The starting design is a 91-residue helical minibinder directed at a bacterial cupin domain-containing protein.

Target: MLSRRGFAGCALCAAVGLVATNVQAQTGGVTRTMLGTSDYPGNGKVSILMTVEIPPNAVIARHTHPGVESSVVMEGEVMLELDGQPARTYKAGEGFQVPPGVPHSGRGGPAASKLAATYIVEKDKPLASPA

Starting design: NFEEAVREKIAGYSLSQARVALRIVDQDITDAYQNIKLLLEGFLANGGGSFPSASDEEIFIASIIQYRNNLRRRKVLEEKLAELEEEAARQ

Co-folded model of the target and the binder:
């Protein structure tokens, strides 16, 4: 089907080819680094400690976790949109929790940002699911 | 090179750490995919000649690069996981 979808696919391929040639060395987008894990005996959950590095203005698309996220902003800032609450920007030293299954999204501020995050989530499910 | 740097970083992972790392990289892949999708939709809605802002264009480009690099990371993690699963099966 020669539709807007097919045209968009071609444009995307061209854009990737040009960018990849010229800026391949740079790290792009949100990067999560696992620092540690611990099992919860008898309850099918795992605790995961990580850092989240958010480039300037990067978006973390709307999603859910199969458990609780607890995060503290270490550097920069992040705007969190959590269903059922007004959007709020969290700055260095501030933290937030996302309950299991609650859709949320984020956006980094004008400078690079870094979070410390802990997840307590079910072992056998994706860490994040699109919402 | 990129893959060798990833192998070096994950060389000491246990089986449980490799499994968690795979779940984490899948979240990174999903984030990149969703940013690509959303920003492309904005590009097309703006007439298909430009992004609504220069910031959106920068994020779109970064998301494409991240998507590709995360797929490369995932492949290296899969190889490591297979090694660890094979080792565990022998013990």
């Amino acid at each position: 089907m020669l539709s807007r979808r097919g045209f968009a696919g071609c444009a995307l391929c061209a854009a990737v080819g040009l960018v990849a040639t010229n800026v391949q060395a740079q790290t792009g987008g949100v990067t999560r680094t696992m620092l540690g894990t611990s099992d919860y005996p008898g309850n099918g959950k795992v605790s995961i400690l990580m850092t989240v590095e958010i480039p300037p203005n990067a978006v973390i698309a709307r999603h859910t976790h199969p458990g609780v996220e607890s995060s503290v902003v270490m550097e920069g800032e992040v705007m969190l949109e959590l269903d059922g609450q007004p959007a709020r920007t969290y700055k260095a030293g501030e933290g937030f929790q996302v309950p299991p299954g609650v859709p949320h999204s984020g956006r980094g501020g004008p400078a690079a940002s870094k979070l410390a995050a802990t997840y307590i989530v079910e072992k056998d499910k994706p860490l994040a699911s699109p919402a | 090179n990129f893959e060798e740097a990833v192998r070096e970083k994950i060389a000491g992972y246990s089986l449980s750490q490799a499994r968690v790392a795979l779940r984490i990289v899948d979240q990174d892949i999903t984030d990149a995919y969703q940013n690509i999708k959303l920003l492309l939709e904005g590009f097309l809605a703006n007439g298909g000649g430009s992004f609504p802002s220069a910031s959106d264009e920068e994020i779109f480009i970064a998301s494409i690069i991240q998507y590709r690099n995360n797929l490369r990371r995932r492949k290296v993690l899969e190889e490591k996981l297979a090694e660890l699963e094979e080792e565990a099966a022998r013990q």

The binder's second helix supplies most of the interface. Its V20 and I24 rest on a largely hydrophobic strand surface that includes target M34, I48 and M50, while its D28 and D31 form salt bridges with target R32. Toward either end, binder R23 and N35 hydrogen-bond to the backbone of target loops. The third helix meets loops and a helical stretch of the target, with binder Q66 hydrogen-bonding to the backbone of target V30.

All structures and binding outcomes described here are computed, and none has been measured. Each mutation is made in the best binder so far, called the template.

## Mutant 1: T30W

If T30W were made, binding would be expected to improve. Binder T30, on the second helix, only grazes target P130, whereas the tryptophan lies against target A61, R62, H63 and P130. The broad indole probably helps by covering surface that threonine cannot reach, although a few contacts elsewhere also change. This mutant becomes the template.

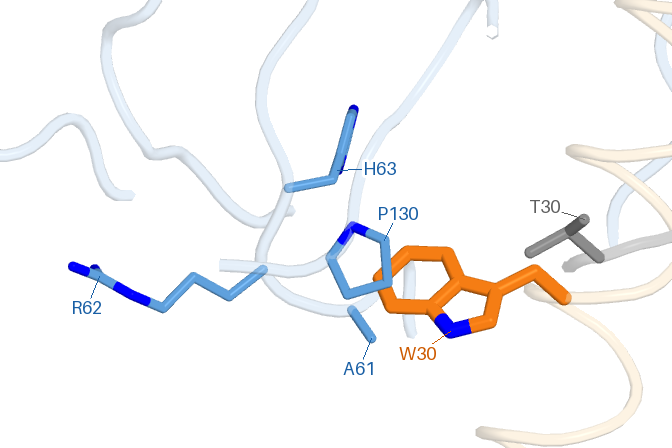
T30W beside target A61, R62, H63 and P130, with the old side chain gray, the new one orange and target residues blue. In every panel, a dashed line is a polar contact in that particular model; the text counts only contacts that most of the models share.

## Mutant 2: Y13W

The Y13W mutant is predicted to bind about as well as the template. From this binder loop position, either aromatic ring rests on target M34, and the larger one finds no further partner. Tyrosine is retained.

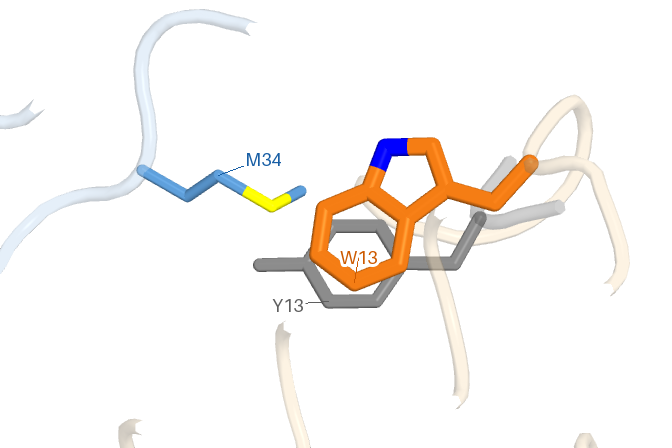
Y13W beside target M34.

## Mutant 3: A21I, D31L, I61V, I65V

Together, A21I, D31L, I61V and I65V seem highly unfavorable to predicted binding. The binder shifts, bringing I21 against target M34, V61 against target V19, N22 and Q26, and V65 against target Q26 and G28. Binder L31 reaches target A61, H63 and A128 but cannot keep aspartate's salt bridge to target R32. Losing that charge pair may outweigh the added packing, though no single mutation can be blamed. None is kept.

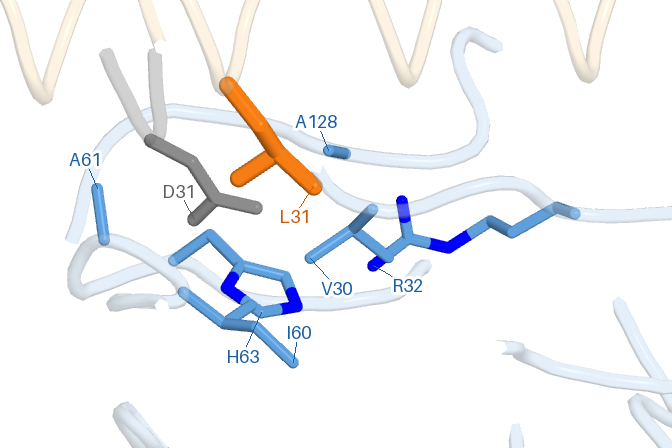
D31L among target V30, R32, I60, A61, H63 and A128.

## Mutant 4: I24Y, N35L, I59L, N69H

If I24Y, N35L, I59L and N69H were combined, predicted binding would be severely compromised. In the template, I24 nestles against target R32, M34 and M50, and N35 hydrogen-bonds to the backbone of target V59. Binder I59 touches target N57, while binder N69 has no lasting partner. The mutant cannot be placed reliably on the target, so crowding by tyrosine and loss of the amide's hydrogen bond are only possible explanations. The template stands.

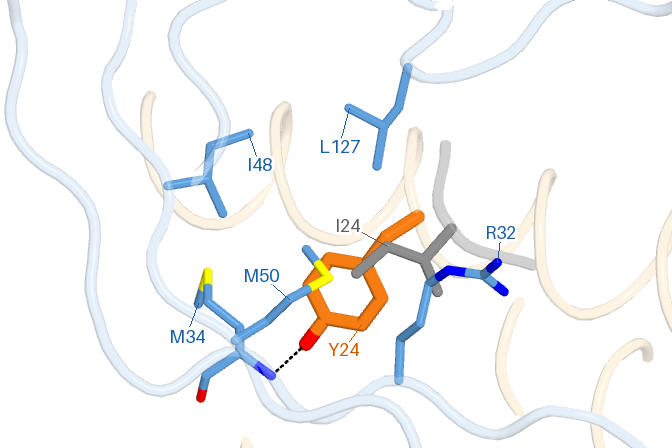
I24Y with target R32, M34, I48, M50 and L127.

## Mutant 5: I24F

The I24F mutant is expected to bind far less avidly than the template and is set aside. Again no dependable bound arrangement emerges, this time after a change at position 24 alone. The space between target R32, M34 and M50 apparently suits a compact, branched side chain better than a rigid ring.

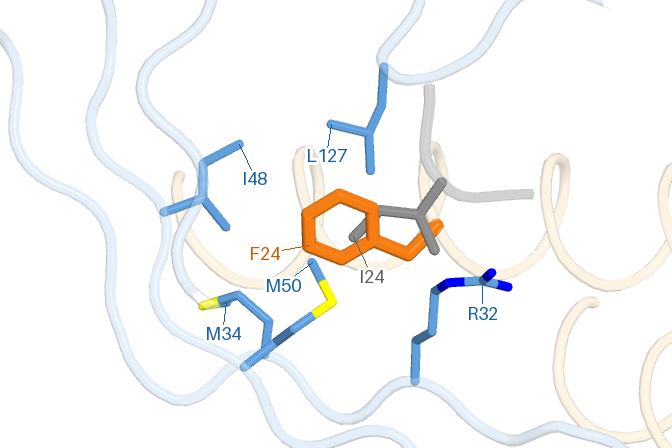
I24F with target R32, M34, I48, M50 and L127.

## Mutant 6: I61Y

It seems that I61Y is inconsequential for modelled binding. Neither isoleucine nor tyrosine at this third-helix position holds a persistent contact with the target, so the added ring has little to contribute. Isoleucine stays.

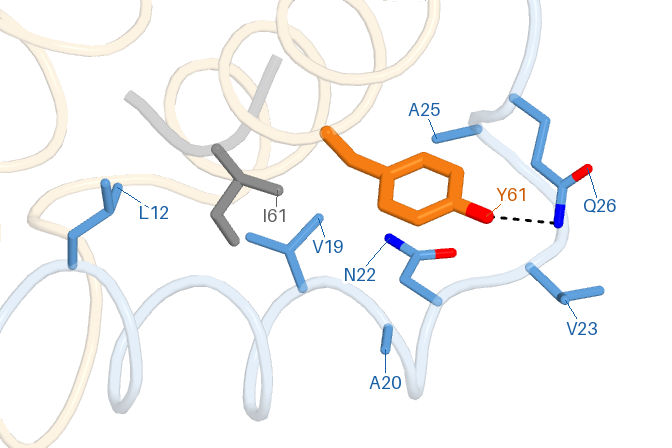
I61Y near target L12, V19, N22, V23 and Q26.

## Mutant 7: F2E

If F2E were made, binding would be expected to stay much the same. Position 2, on the binder's first helix, lies away from the interface with either side chain. A hydrogen bond from binder S16 to target D39 disappears at no evident cost, which suggests that it matters little. The mutation is not kept.

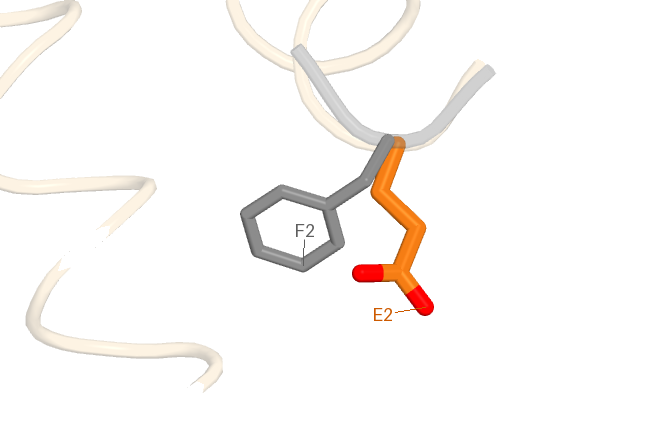
F2E, with the old binder laid onto the new pose and no target residue close enough to draw.

## Mutant 8: Q27D

The Q27D mutant is predicted to bind less avidly than the template. Binder Q27 spans target R32 and A128, but the shorter aspartate touches only the arginine and forms no salt bridge with it. Binder W30 also loses target H63, although binder R23 and D31 gain contacts. Reach appears more useful here than another negative charge, and glutamine is retained.

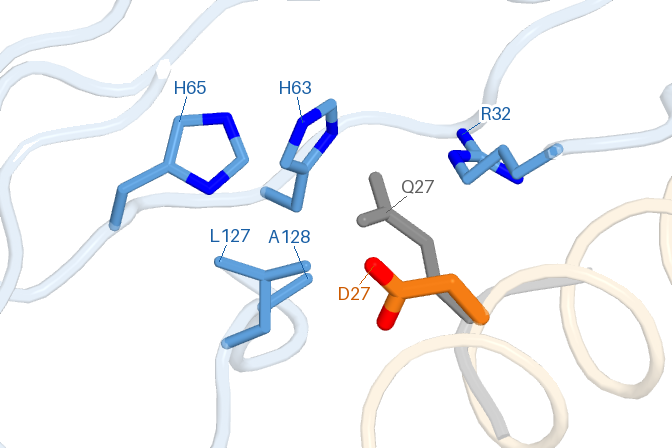
Q27D among target R32, H63, H65, L127 and A128.

## Mutant 9: S55R

Placed in the template, S55R seems to make little difference to computed binding. Serine on the third helix hydrogen-bonds to target N57, whereas arginine lies along target P56 and N57, and binder A62 parts from target G28. The gains and losses may roughly cancel. The template is unchanged.

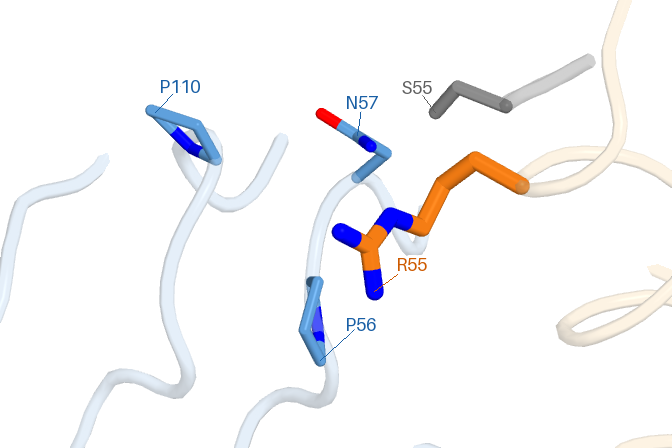
S55R beside target P56, N57 and P110.

## Mutant 10: I61A

If I61A were made, predicted binding would be essentially untouched. Alanine, like the isoleucine it replaces, has no stable partner on the target. Since tyrosine is also tolerated, side-chain size seems unimportant here in this template. I61A is not carried forward.

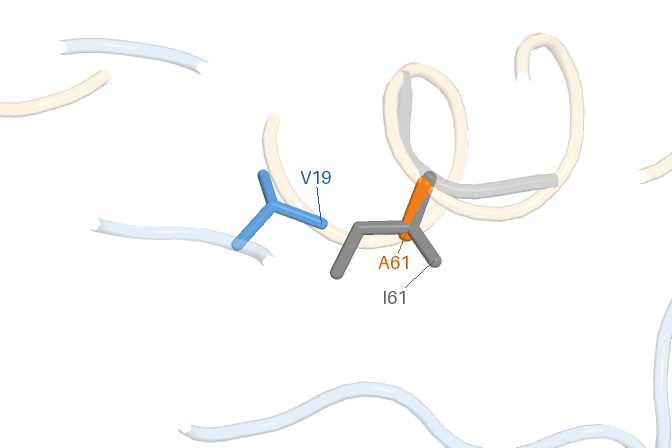
I61A near target V19, with the old binder laid onto the new pose.

## Mutant 11: I24W

The I24W mutant is expected to bind much more weakly than the template and is dropped. Isoleucine's fit against target R32, M34 and M50 gives way to a complex too uncertain to describe. Every aromatic tried at position 24 shares this result, two of them as single mutations, which points to a limit on bulk or shape.

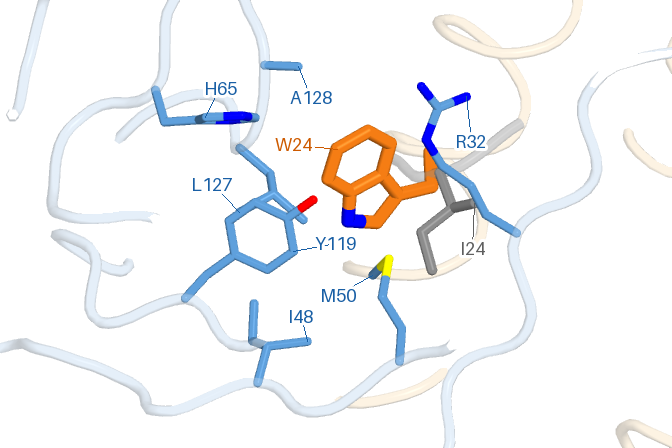
I24W with target R32, I48, M50, H65, Y119, L127 and A128.

## Mutant 12: D28N, D31E, N35Q, Q66K

The combination of D28N, D31E, N35Q and Q66K appears strongly unfavorable to modelled binding. Binder N28 loses both the salt bridge and the backbone hydrogen bond to target R32, and binder Q35 only brushes target V59, no longer bonding to its backbone. By contrast, binder E31 preserves its salt bridge. Binder K66 still bonds to the backbone of target V30, though not to target T31. Conservative substitutions can thus undo several polar contacts, plausibly because hydrogen bonds demand precise geometry. Their separate costs are unresolved, and all four are discarded.

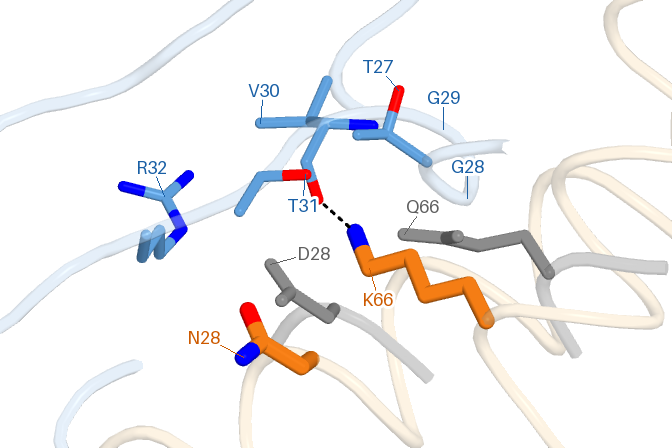
Q66K and D28N along target T27, G28, G29, V30, T31 and R32.

## Mutant 13: R23S

If R23S were made, predicted binding would be greatly improved. The long arginine hydrogen-bonds to the backbone of target E122 and K125. Serine instead sits against target P126 and L127 and bonds to the backbone of the latter.

The binder shifts, and new hydrogen bonds join its Q27 to target R32 and H63, and its D31 to the backbone of target A61. Binder W30 gives up target A61 and H63, and binder S55 loses its bond to target N57. A small polar residue probably lets the helix settle where its neighbors can bond more effectively. This mutant, carrying T30W and R23S, becomes the template.

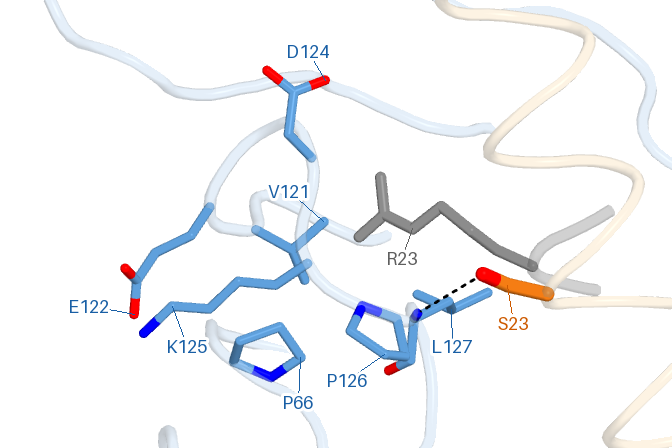
R23S among target P66, V121, E122, D124, K125, P126 and L127.

## Mutant 14: D28S

The D28S mutant is computed to bind less avidly than the new template. Aspartate touches target T31 and holds target R32 through both a salt bridge and a backbone hydrogen bond. Serine still hydrogen-bonds to that arginine, but lacks the charge pair and the backbone bond. The pose shifts, bringing binder F43 onto target A14, A15 and L18 while separating binder L38 from target V59. The new packing apparently fails to compensate, and aspartate stays.

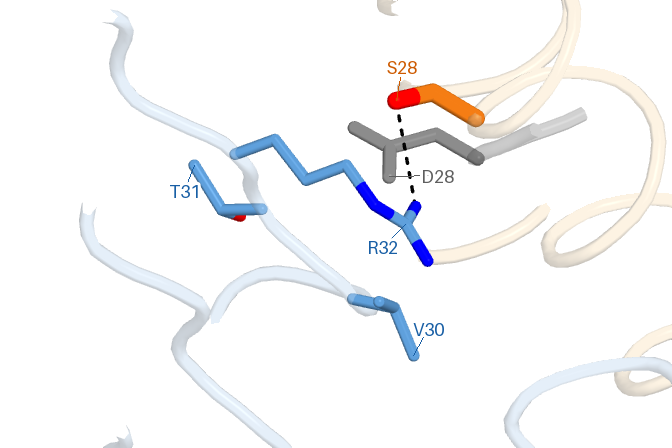
D28S beside target V30, T31 and R32.

## Mutant 15: S16T

It seems that S16T is neutral for predicted binding. Serine only skims target D39, V46 and K123, while threonine, with its extra methyl group, rests more firmly on the last two. This small gain at the edge of the interface brings no clear benefit, and the template is unchanged.

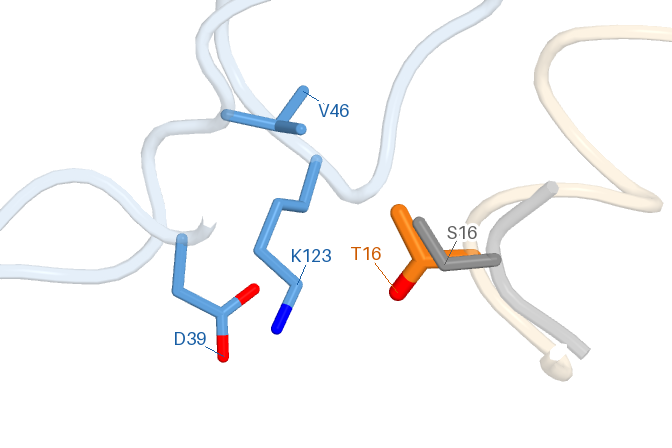
S16T beside target D39, V46 and K123.

## Mutant 16: N35M

If N35M were made, binding would be expected to suffer. Asparagine touches target A58 and V59 and hydrogen-bonds to the valine's backbone. Methionine keeps only the packing against that valine, and as the pose shifts, binder L38 and I59 lose target V59 and P56, respectively. The amide probably fixes this end of the helix in a way that a hydrophobic chain cannot. Asparagine is retained.

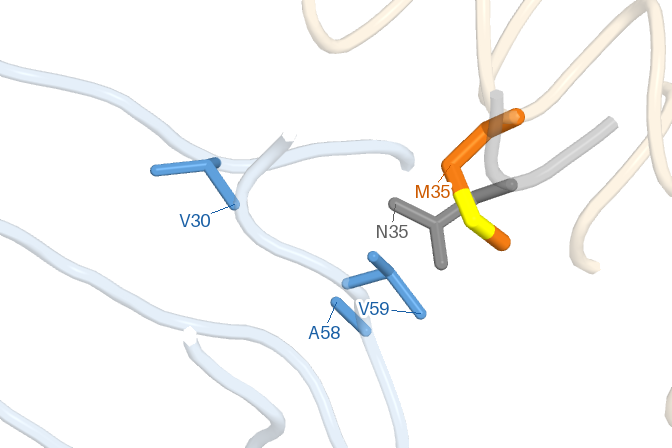
N35M beside target V30, A58 and V59.

## Mutant 17: S16T, D28E, Q34E, L39G

The mutant combining S16T, D28E, Q34E and L39G is predicted to bind more avidly than the template. Binder E28 keeps the hydrogen bond to the backbone of target R32 but loses the salt bridge. Since asparagine and serine at this position both lack that backbone bond, it may be the more important of the two interactions. Binder E34 rests on target A61 as glutamine does, binder T16 makes only glancing contacts, and position 39 has no steady partner before or after.

In the shifted pose, binder W30 gains target A128 and S129, and binder S55 regains its bond to target N57, while binder Q17, S23 and I24 each shed some packing. These contacts do not clearly explain the gain. S16T alone is neutral and the other mutations are not tested singly, so the credit belongs to the set. All four are kept.

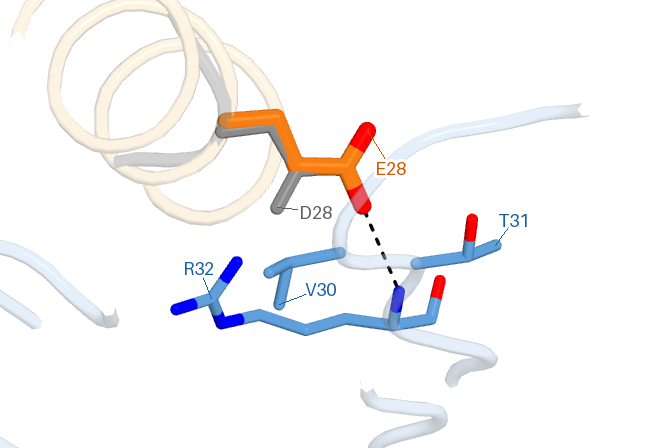
D28E beside target V30, T31 and R32.

## The final design and what the target favors

Mutant 17 is the best of the series, carrying S16T, R23S, D28E, T30W, Q34E and L39G. Its interface is modelled with confidence, and it is predicted to bind far better than the starting design.

Final design: NFEEAVREKIAGYSLTQARVALSIVDQEIWDAYENIKLGLEGFLANGGGSFPSASDEEIFIASIIQYRNNLRRRKVLEEKLAELEEEAARQ

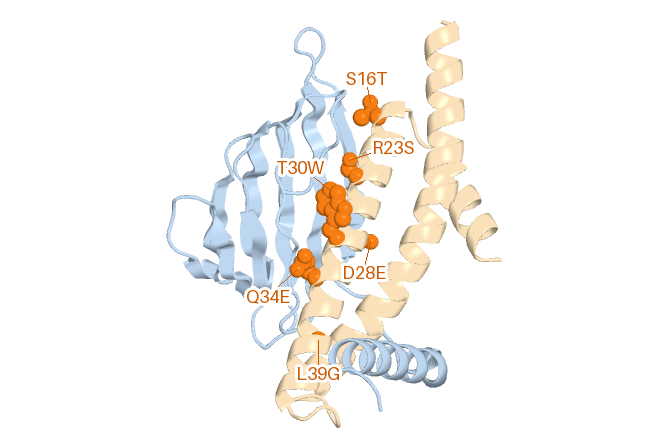
The whole final complex, with the target pale blue, the binder pale orange and side chains that differ from the start shown as orange spheres.

The predictions favor a helix that lays compact aliphatic residues, binder V20 and I24, on the target's strand surface and surrounds them with well-fitted polar groups. Binder position 23 does better with a small serine bonding to the backbone of target L127 than with arginine. Position 27 benefits from glutamine's reach, and position 30 from a broad aromatic ring near target P130.

Around target R32, the favored binder has an acidic residue at 28 that bonds to the backbone and another at 31 that pairs with the charge. Binder N35 secures the backbone of target V59. The third helix adds hydrophobic packing and a bond from its Q66 to the backbone of target V30. Binder positions 2, 13, 16, 55 and 61 are indifferent to the single mutations tried.

The predictions argue against aromatic rings at 24, shortening 27 to aspartate, and giving up the backbone hydrogen bonds at 28 or 35. Less certainly, since it is seen only alongside other mutations, they also disfavor a hydrophobic residue in place of the acid at 31.